Reshaping a minibinder against a gp6-like connector protein

The starting design is a helical minibinder of 85 residues, which lies with its second and third helices against a phage gp6-like head-tail connector protein from Bradymonadales.

Target: MTDIFNKLHAAVEIIFWADTRTGMLEALQEAAEPILALRAEEFGDEASRSELRYIQEILEEYSGVEGFYSSDVRNEVREALAMVLALYRREVGR

Starting design: MRRERLSEEEFDFEEWARKRRKAKRALAKVLKSIDDPEEKRKLKKAFKRFMKRLIKNETGDPEFIALAVDFFIAWLEALLKRRKQ

Backbone model:
């Protein structure tokens, strides 16, 4: 297992154990520590680096946001979660 | 009869059922690769707890519920891949 894998693995566990009644942003926020510990330059491909930067920007932009949020915010968060999953699957397949 | 509310605004129950079935198949493969009975028991218990929570949280966000199952499937697939290495 690589250091990147360990951090993504931790984030994935946090996300699927999250309370689905509270929302996707809250789940992503719960996984912030392992995600923010990743560095884009550790990834060898530009797609992964771009995805990580996007995820981290979403975490920073909506830091402290709680409760109801707009459909635009919800869509961005859903996309960020899909990117966490893509990074994880890509790392597993190496 | 209106099919629209089943096609766009509601979670695709067929896709949901397929994801749950895929998760069960992934679990079965991982369990076959585990020699330690206690490790098997812990994984079975985690799977049951995860599925029980999804059923109890049926009033939650259907989109997030489906995504959580995708995360869980990917996690199981990662466990299997690691054990085959």
């Amino acid at each position: 297992m690589t250091d990147i894998f360990n951090k993504l693995h931790a984030a994935v566990e946090i996300i699927f154990w999250a309370d689905t009644r509270t929302g996707m942003l809250e789940a992503l926020q719960e996984a912030a520590e392992p995600i923010l510990a990743l560095r884009a330059e550790e990834f060898g491909d530009e797609a992964s680096r771009s995805e990580l930067r996007y995820i981290q920007e979403i975490l920073e932009e909506y830091s402290g946001v709680e409760g109801f949020y707009s459909s635009d915010v919800r869509n961005e968060v859903r996309e960020a979660l899909a990117m966490v999953l893509a990074l994880y699957r890509r790392e597993v397949g190496r | 009869m209106r099919r629209e509310r089943l096609s766009e605004e509601e979670f695709d129950f067929e896709e949901w059922a397929r994801k749950r079935r895929k998760a069960k198949r992934a679990l079965a493969k991982v369990l076959k690769s585990i020699d330690d009975p206690e490790e098997k028991r812990k994984l079975k218990k985690a799977f049951k707890r995860f599925m029980k929570r999804l059923i109890k949280n049926e009033t939650g966000d259907p989109e997030f519920i489906a995504l959580a199952v995708d995360f869980f499937i990917a996690w199981l697939e990662a466990l299997l891949k690691r054990r085959k290495q």

Helix 3 makes most of the contact, laying Phe71 in a hydrophobic patch around target Phe16 and Leu81. Helix 2 leans on target Trp17, while Asp61 and Glu63 pair with target arginines. All structures and binding outcomes here are computed, and none comes from an assay.

Each mutant is compared with the reference, the best design so far. Residues belong to the binder unless assigned to the target.

1. Arg82, near the end of helix 3, touches target Met1. Is binding weaker or stronger with Arg82 to Met? Stronger, by prediction, and this mutant becomes the reference. Met82 rests on target Phe5, and Lys81 gains a hydrogen bond to the backbone of target Val92. A flexible, uncharged chain probably suits this greasy spot better than arginine does.

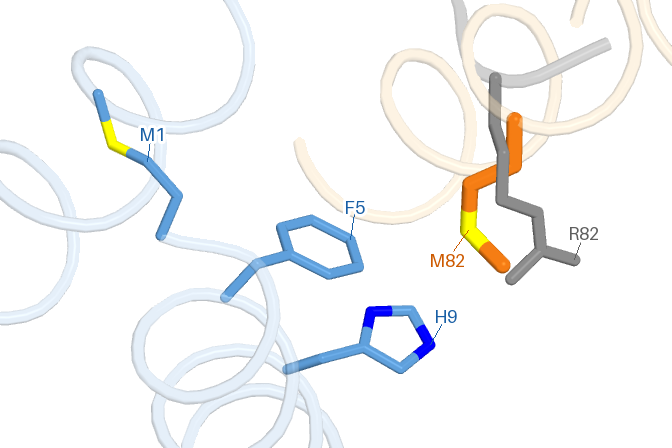
Arg82 to Met near target Met1, Phe5 and His9, with the old side chain gray, the new one orange and target residues blue. Throughout, dashed lines are the polar contacts of just the one model drawn; a bond that most other predictions lack is treated as absent in the text.

2. In helix 3, Glu63 forms salt bridges with target Arg74 and Arg78, Ala68 grazes target Phe16 and Thr20, and Met82 meets target Phe5. What would you anticipate from Glu63 to Met, Ala68 to Met and Met82 to Tyr? A predicted decline. Met68 reaches target Ile15 and Phe16, and Tyr82 keeps target Phe5, but Met63 merely leans on target Arg78. The lost salt bridges may contribute, though no swap is tested alone.

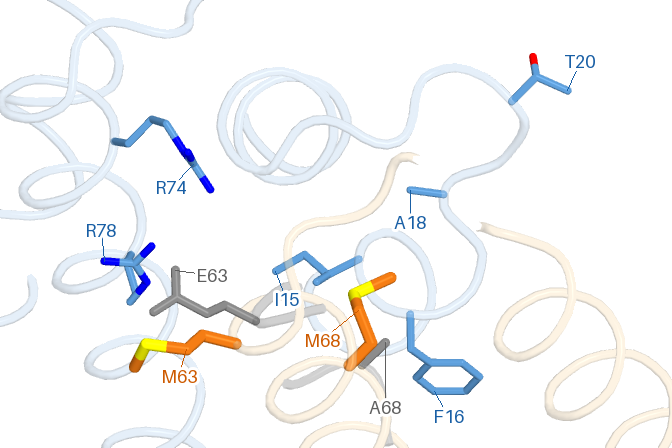
Ala68 to Met and Glu63 to Met, with target Ile15, Phe16, Thr20, Arg74 and Arg78.

3. Phe64 covers target Ala18, Thr20, Gly23, Met24 and Ala27, Phe72 touches target Phe16, and Leu79 skims target His9. What would you expect Phe64 to Glu, Phe72 to Thr and Leu79 to Ala to do? They probably weaken binding greatly. The binder shifts, and Glu64 pairs with target Arg74 in place of the ring's broad contact. Thr72 still meets target Phe16, while Ala79 has no lasting partner. Shedding so much hydrophobic surface is a plausible cause.

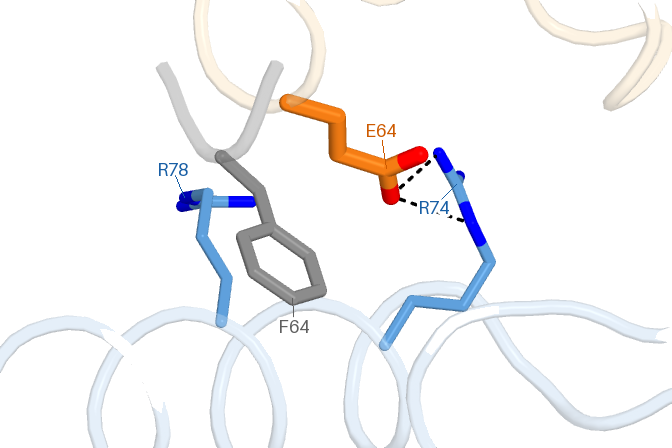
Phe64 to Glu near target Arg74 and Arg78, with the old binder laid onto the new pose.

4. Arg53 in helix 2 lies against target Trp17 and hydrogen-bonds to its backbone. Gly60 hardly reaches target Thr20 and Arg21, and Ala68 grazes target Phe16 and Thr20. Weaker or stronger with Arg53 to Lys, Gly60 to Val and Ala68 to Gln? Stronger in the model, so the reference takes all three. Lys53 and Gln68 each hydrogen-bond to target Thr20 and the backbone of target Ala18. Gln68 also bonds to the backbone of target Ile15, and Val60 meets target Arg21. Satisfying these polar groups may outweigh the bonds that Asn57 and Asp61 give up, but the credit cannot be divided.

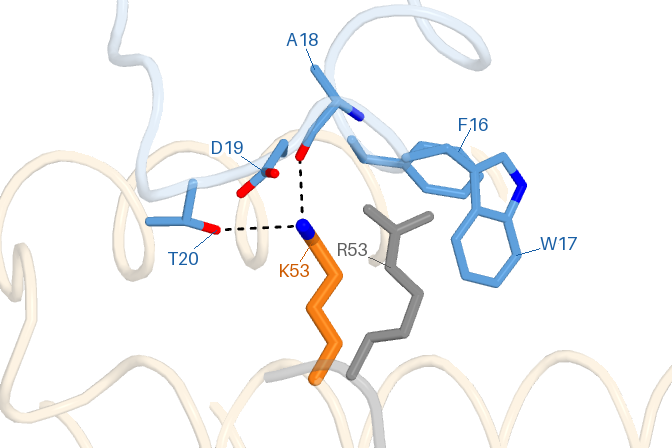
Arg53 to Lys beside target Phe16, Trp17, Ala18, Asp19 and Thr20.

5. Leu67 touches target Leu81, Phe72 touches target Phe16, and Met82 now meets target Met1 and Phe5. If you tried Leu67 to Met, Phe72 to Met and Met82 to Leu, what would follow? A computed decline. Met67 additionally reaches target Met24, Arg78 and Ala82, and the other two keep their partners. Lys53 loses its bond to target Thr20, but the contacts offer no clear explanation.

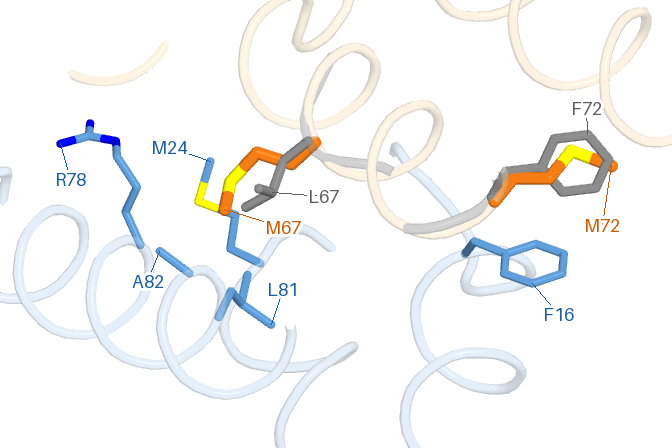
Leu67 to Met and Phe72 to Met, with target Phe16, Met24, Arg78, Leu81 and Ala82.

6. Leu67 rests against target Leu81. What should Leu67 to Ile do to binding, if anything? Probably nothing, and the reference keeps leucine. Ile67 holds that contact and adds target Met24, so either branched hydrophobic chain seems to serve.

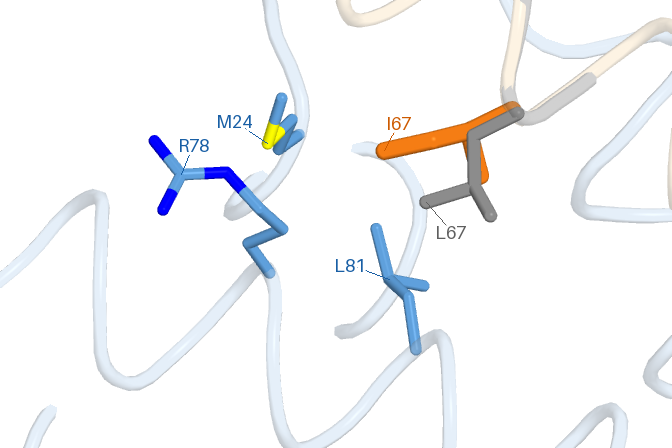
Leu67 to Ile near target Met24, Arg78 and Leu81.

7. Phe71 nestles among target Val12, Ile15, Phe16, Leu81, Val84 and Leu85. Weaker or stronger with Phe71 to Met? Neither, the prediction says, and phenylalanine stays. Met71 touches the same residues, suggesting that this patch needs hydrophobic bulk but not necessarily a ring.

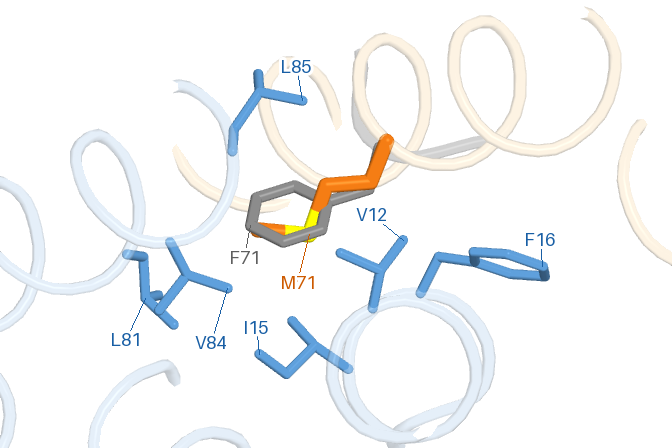
Phe71 to Met among target Val12, Ile15, Phe16, Leu81, Val84 and Leu85.

8. Gln68 lies against target Phe16 and hydrogen-bonds to target Thr20 and the backbones of target Ile15 and Ala18. What would you anticipate from Gln68 to His? A steep predicted decline. His68 keeps the backbone bonds, but neither it nor Lys53 bonds to target Thr20, and Phe71 loses target Phe16. The rigid ring probably fits this polar network less well than a flexible amide.

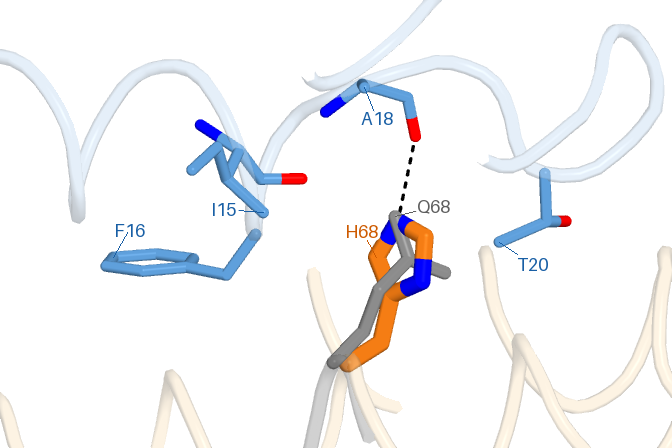
Gln68 to His beside target Ile15, Phe16, Ala18 and Thr20.

9. Lys22 in helix 1 sits near the like charge of target Arg89, Phe50 touches target Phe16 and Trp17, and Met82 meets target Met1 and Phe5. What would you expect of Lys22 to Trp, Phe50 to Tyr and Met82 to Tyr? They probably weaken binding sharply. Trp22 finds no stable partner, Tyr50 adds a bond to the backbone of target Phe16, and Tyr82 keeps only target Phe5. Lys53 loses its bonds to target Ala18 and Thr20, which may cost more than removing the repulsion gains.

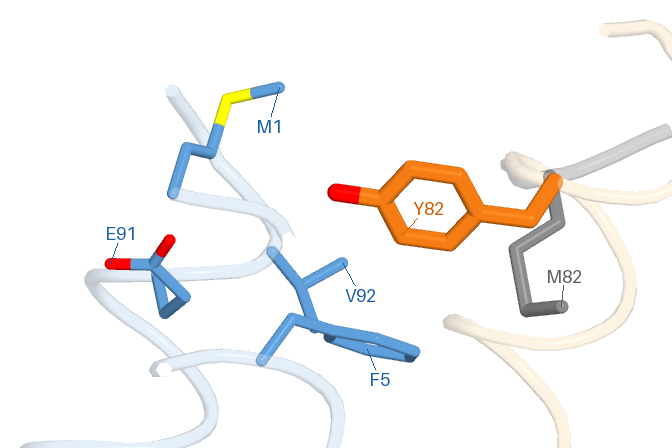
Met82 to Tyr near target Met1, Phe5, Glu91 and Val92.

10. Arg49 in helix 2 leans on target Trp17. Weaker or stronger with Arg49 to Glu? Neither, as modelled, so arginine stays. Glu49 leans on the same ring, which suggests that the sign of the charge matters little here.

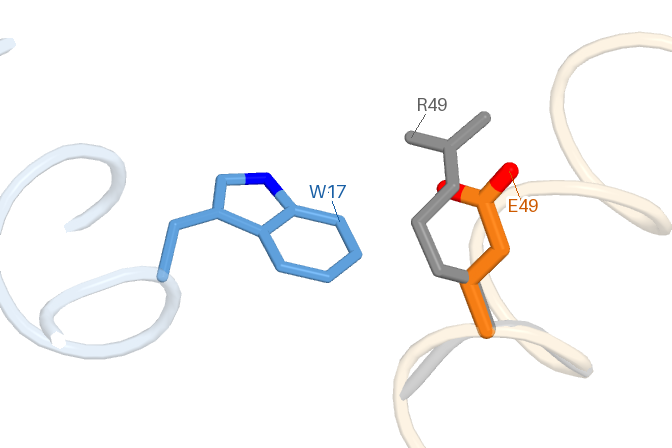
Arg49 to Glu beside target Trp17.

11. Phe50 touches target Phe16 and Trp17, and Glu63 pairs with target Arg74 and Arg78. Trp75 spans target His9, Val12, Glu13 and Phe16, hydrogen-bonding to the glutamate. What would you anticipate from Phe50 to Val, Glu63 to Met and Trp75 to Arg? A large computed decline. Arg75 forms a salt bridge with target Glu13 and a bond to target His9, but leaves target Val12 and Phe16. Val50 misses target Trp17, and Met63 cannot pair with arginines. The new polar contacts apparently fail to repay these combined losses.

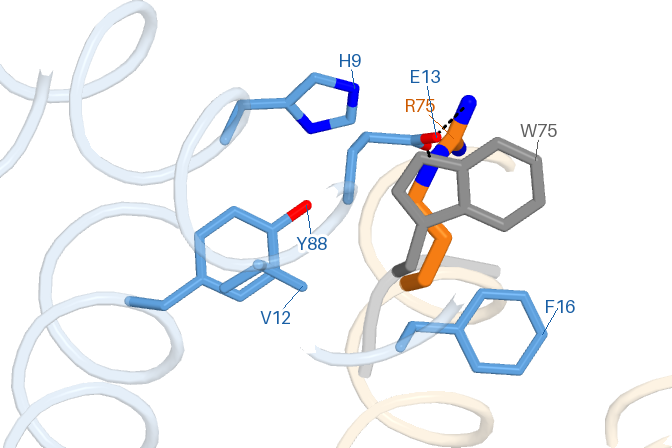
Trp75 to Arg near target His9, Val12, Glu13, Phe16 and Tyr88.

12. Lys53 touches target Trp17 and bonds to target Ala18 and Thr20. Phe72 meets target Phe16, and Met82 meets target Met1 and Phe5. What should Lys53 to Leu, Phe72 to Ile and Met82 to Tyr do? Probably weaken binding a great deal. Ile72 and Tyr82 keep their partners, while Leu53 has no lasting contact. Losing the lysine's hydrogen bonds is a possible cause, though the other swaps may share the blame.

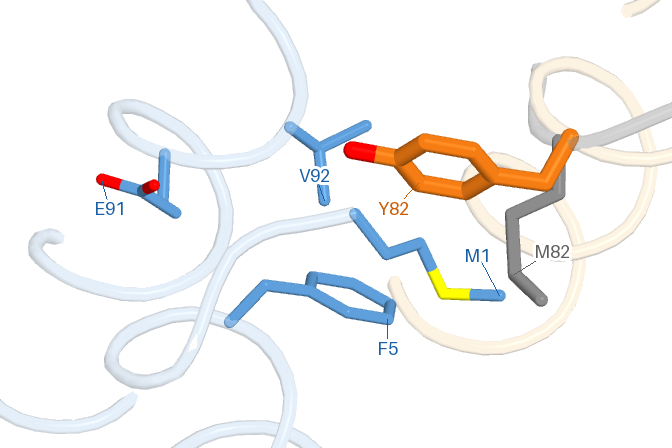
Met82 to Tyr, with target Met1, Phe5, Glu91 and Val92.

13. Ile65, early in helix 3, only brushes target Thr20. Weaker or stronger with Ile65 to Val? Neither, by prediction, and isoleucine stays. Val65 brushes the same residue, so the missing carbon probably contributes little to the interface.

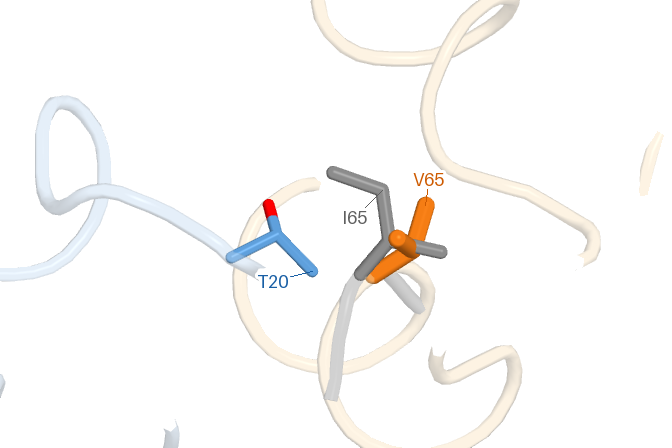
Ile65 to Val beside target Thr20.

14. Ala78 tucks against target Phe5, Tyr88 and Val92. If you tried Ala78 to Asp, what would you anticipate? A modelled decline. Asp78 gains hydrogen bonds to target His9 and Tyr88, but Trp75 loses its contact with target Val12 and its bond to target Glu13. Burying a charge among hydrophobic neighbours probably costs more than the new bonds return.

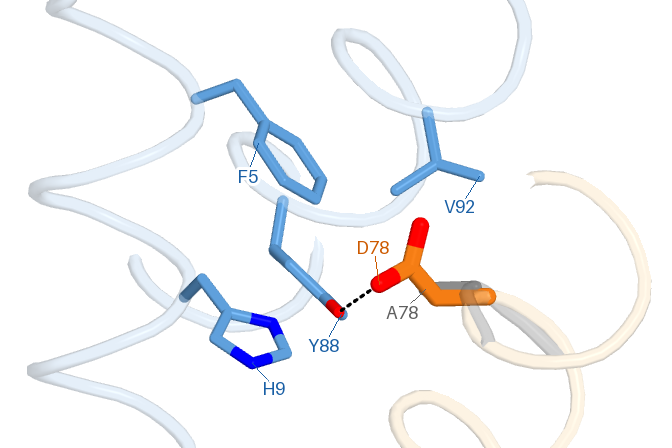
Ala78 to Asp among target Phe5, His9, Tyr88 and Val92.

15. Arg49 and Lys53 touch target Trp17, the lysine also bonding to target Ala18 and Thr20, and Trp75 spans target His9, Val12, Glu13 and Phe16. What would you expect of Arg49 to Glu, Lys53 to Met and Trp75 to Phe? They probably weaken binding. Met53 makes only glancing contact, and Phe75 covers the same surface without bonding to target Glu13. Since Glu49 alone is neutral, the hydrogen bonds lost at 53 and 75 are the likelier cause.

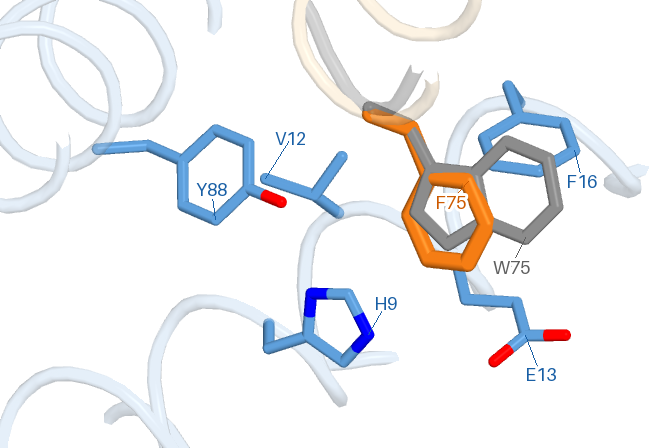
Trp75 to Phe near target His9, Val12, Glu13, Phe16 and Tyr88.

16. Lys53 bonds to target Ala18 and Thr20, Glu63 pairs with target Arg74 and Arg78, and Trp75 covers target His9, Val12, Glu13 and Phe16. Weaker or stronger with Lys53 to Glu, Glu63 to Tyr and Trp75 to Ala? Weaker, as computed. Glu53 and Tyr63 find no stable partners, and Ala75 scarcely reaches the target. Any of these losses could contribute.

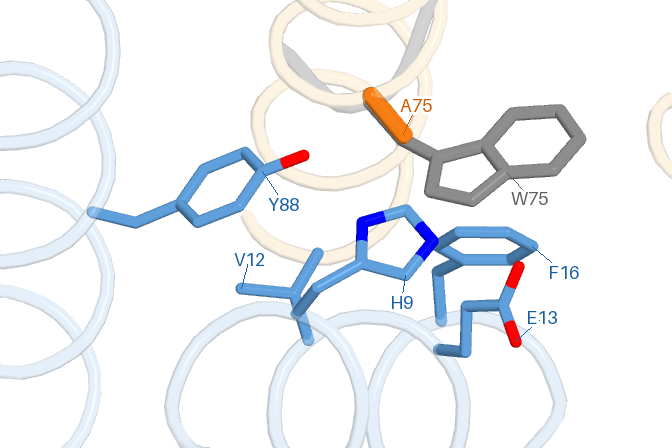
Trp75 to Ala near target His9, Val12, Glu13, Phe16 and Tyr88.

17. Ser33 in helix 1 has no lasting contact with the target. What would you anticipate from Ser33 to Ala? Essentially no predicted change, and serine stays. Ala33 also sits clear of the interface, which probably explains why.

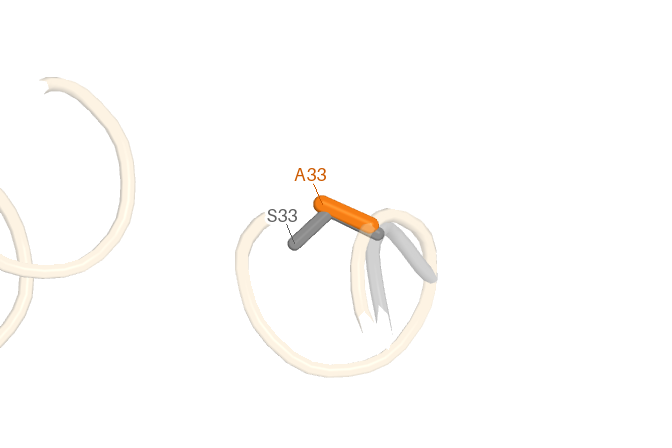
Ser33 to Ala, with no target residue close enough to draw.

18. Arg49 lies along target Trp17. What should Arg49 to Pro do, if anything? Probably weaken binding severely. Pro49 still touches that ring, but Phe71 loses target Phe16 and Trp75 its bond to target Glu13. Because glutamate is tolerated here, the likely trouble is the backbone: proline lacks the amide hydrogen a helix uses and may distort helix 2.

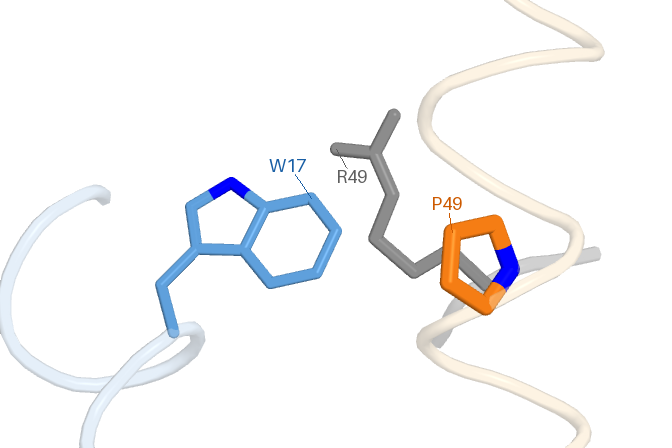
Arg49 to Pro beside target Trp17.

19. Leu6, in a loop near the binder's beginning, has no lasting target contact. Weaker or stronger with Leu6 to Pro? Neither, in the model, and leucine stays. Pro6 also remains clear of the target, and a loop probably accommodates proline more easily than a helix.

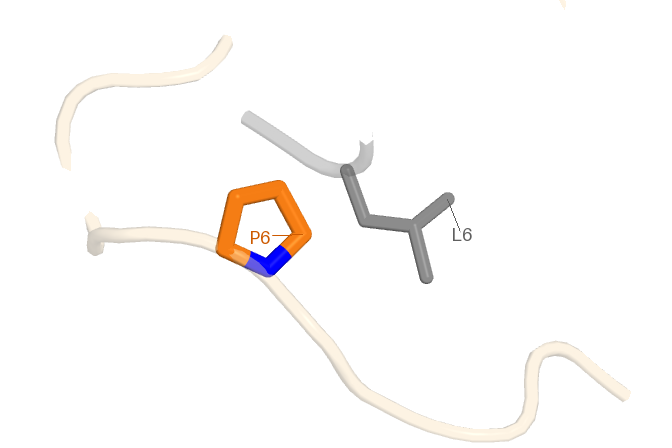
Leu6 to Pro, with the old binder laid onto the new pose and no target residue close enough to draw.

The best design is mutant 4, which carries Arg53 to Lys, Gly60 to Val, Ala68 to Gln and Arg82 to Met. Its predicted binding is far better than the starting design's, and its interface is modelled with confidence.

Final design: MRRERLSEEEFDFEEWARKRRKAKRALAKVLKSIDDPEEKRKLKKAFKRFMKKLIKNETVDPEFIALQVDFFIAWLEALLKMRKQ

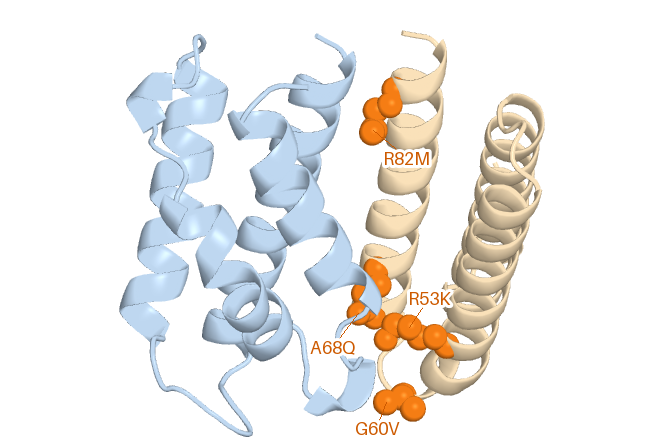
The whole final complex, with the target pale blue, the binder pale orange and side chains that differ from the start as orange spheres.

For this target, the predictions favor a hydrophobic face on helix 3: Phe or Met at 71 in the patch around target Phe16, Leu or Ile at 67 against target Leu81, small Ala at 78, and Met at 82 by target Phe5. They also favor precise hydrogen bonding around target Ala18 and Thr20, from Gln68 and probably Lys53. Phe50, Phe64, Phe72, Trp75 and the salt-bridging Glu63 look worth keeping, though they are changed only in combinations.

The predictions disfavor His at 68, Asp at 78 and Pro at 49, even though each keeps or adds contacts. Charge at 49 and modest swaps at the fringe matter little, so effort is better spent covering the target's hydrophobic surface while keeping its nearby polar groups paired.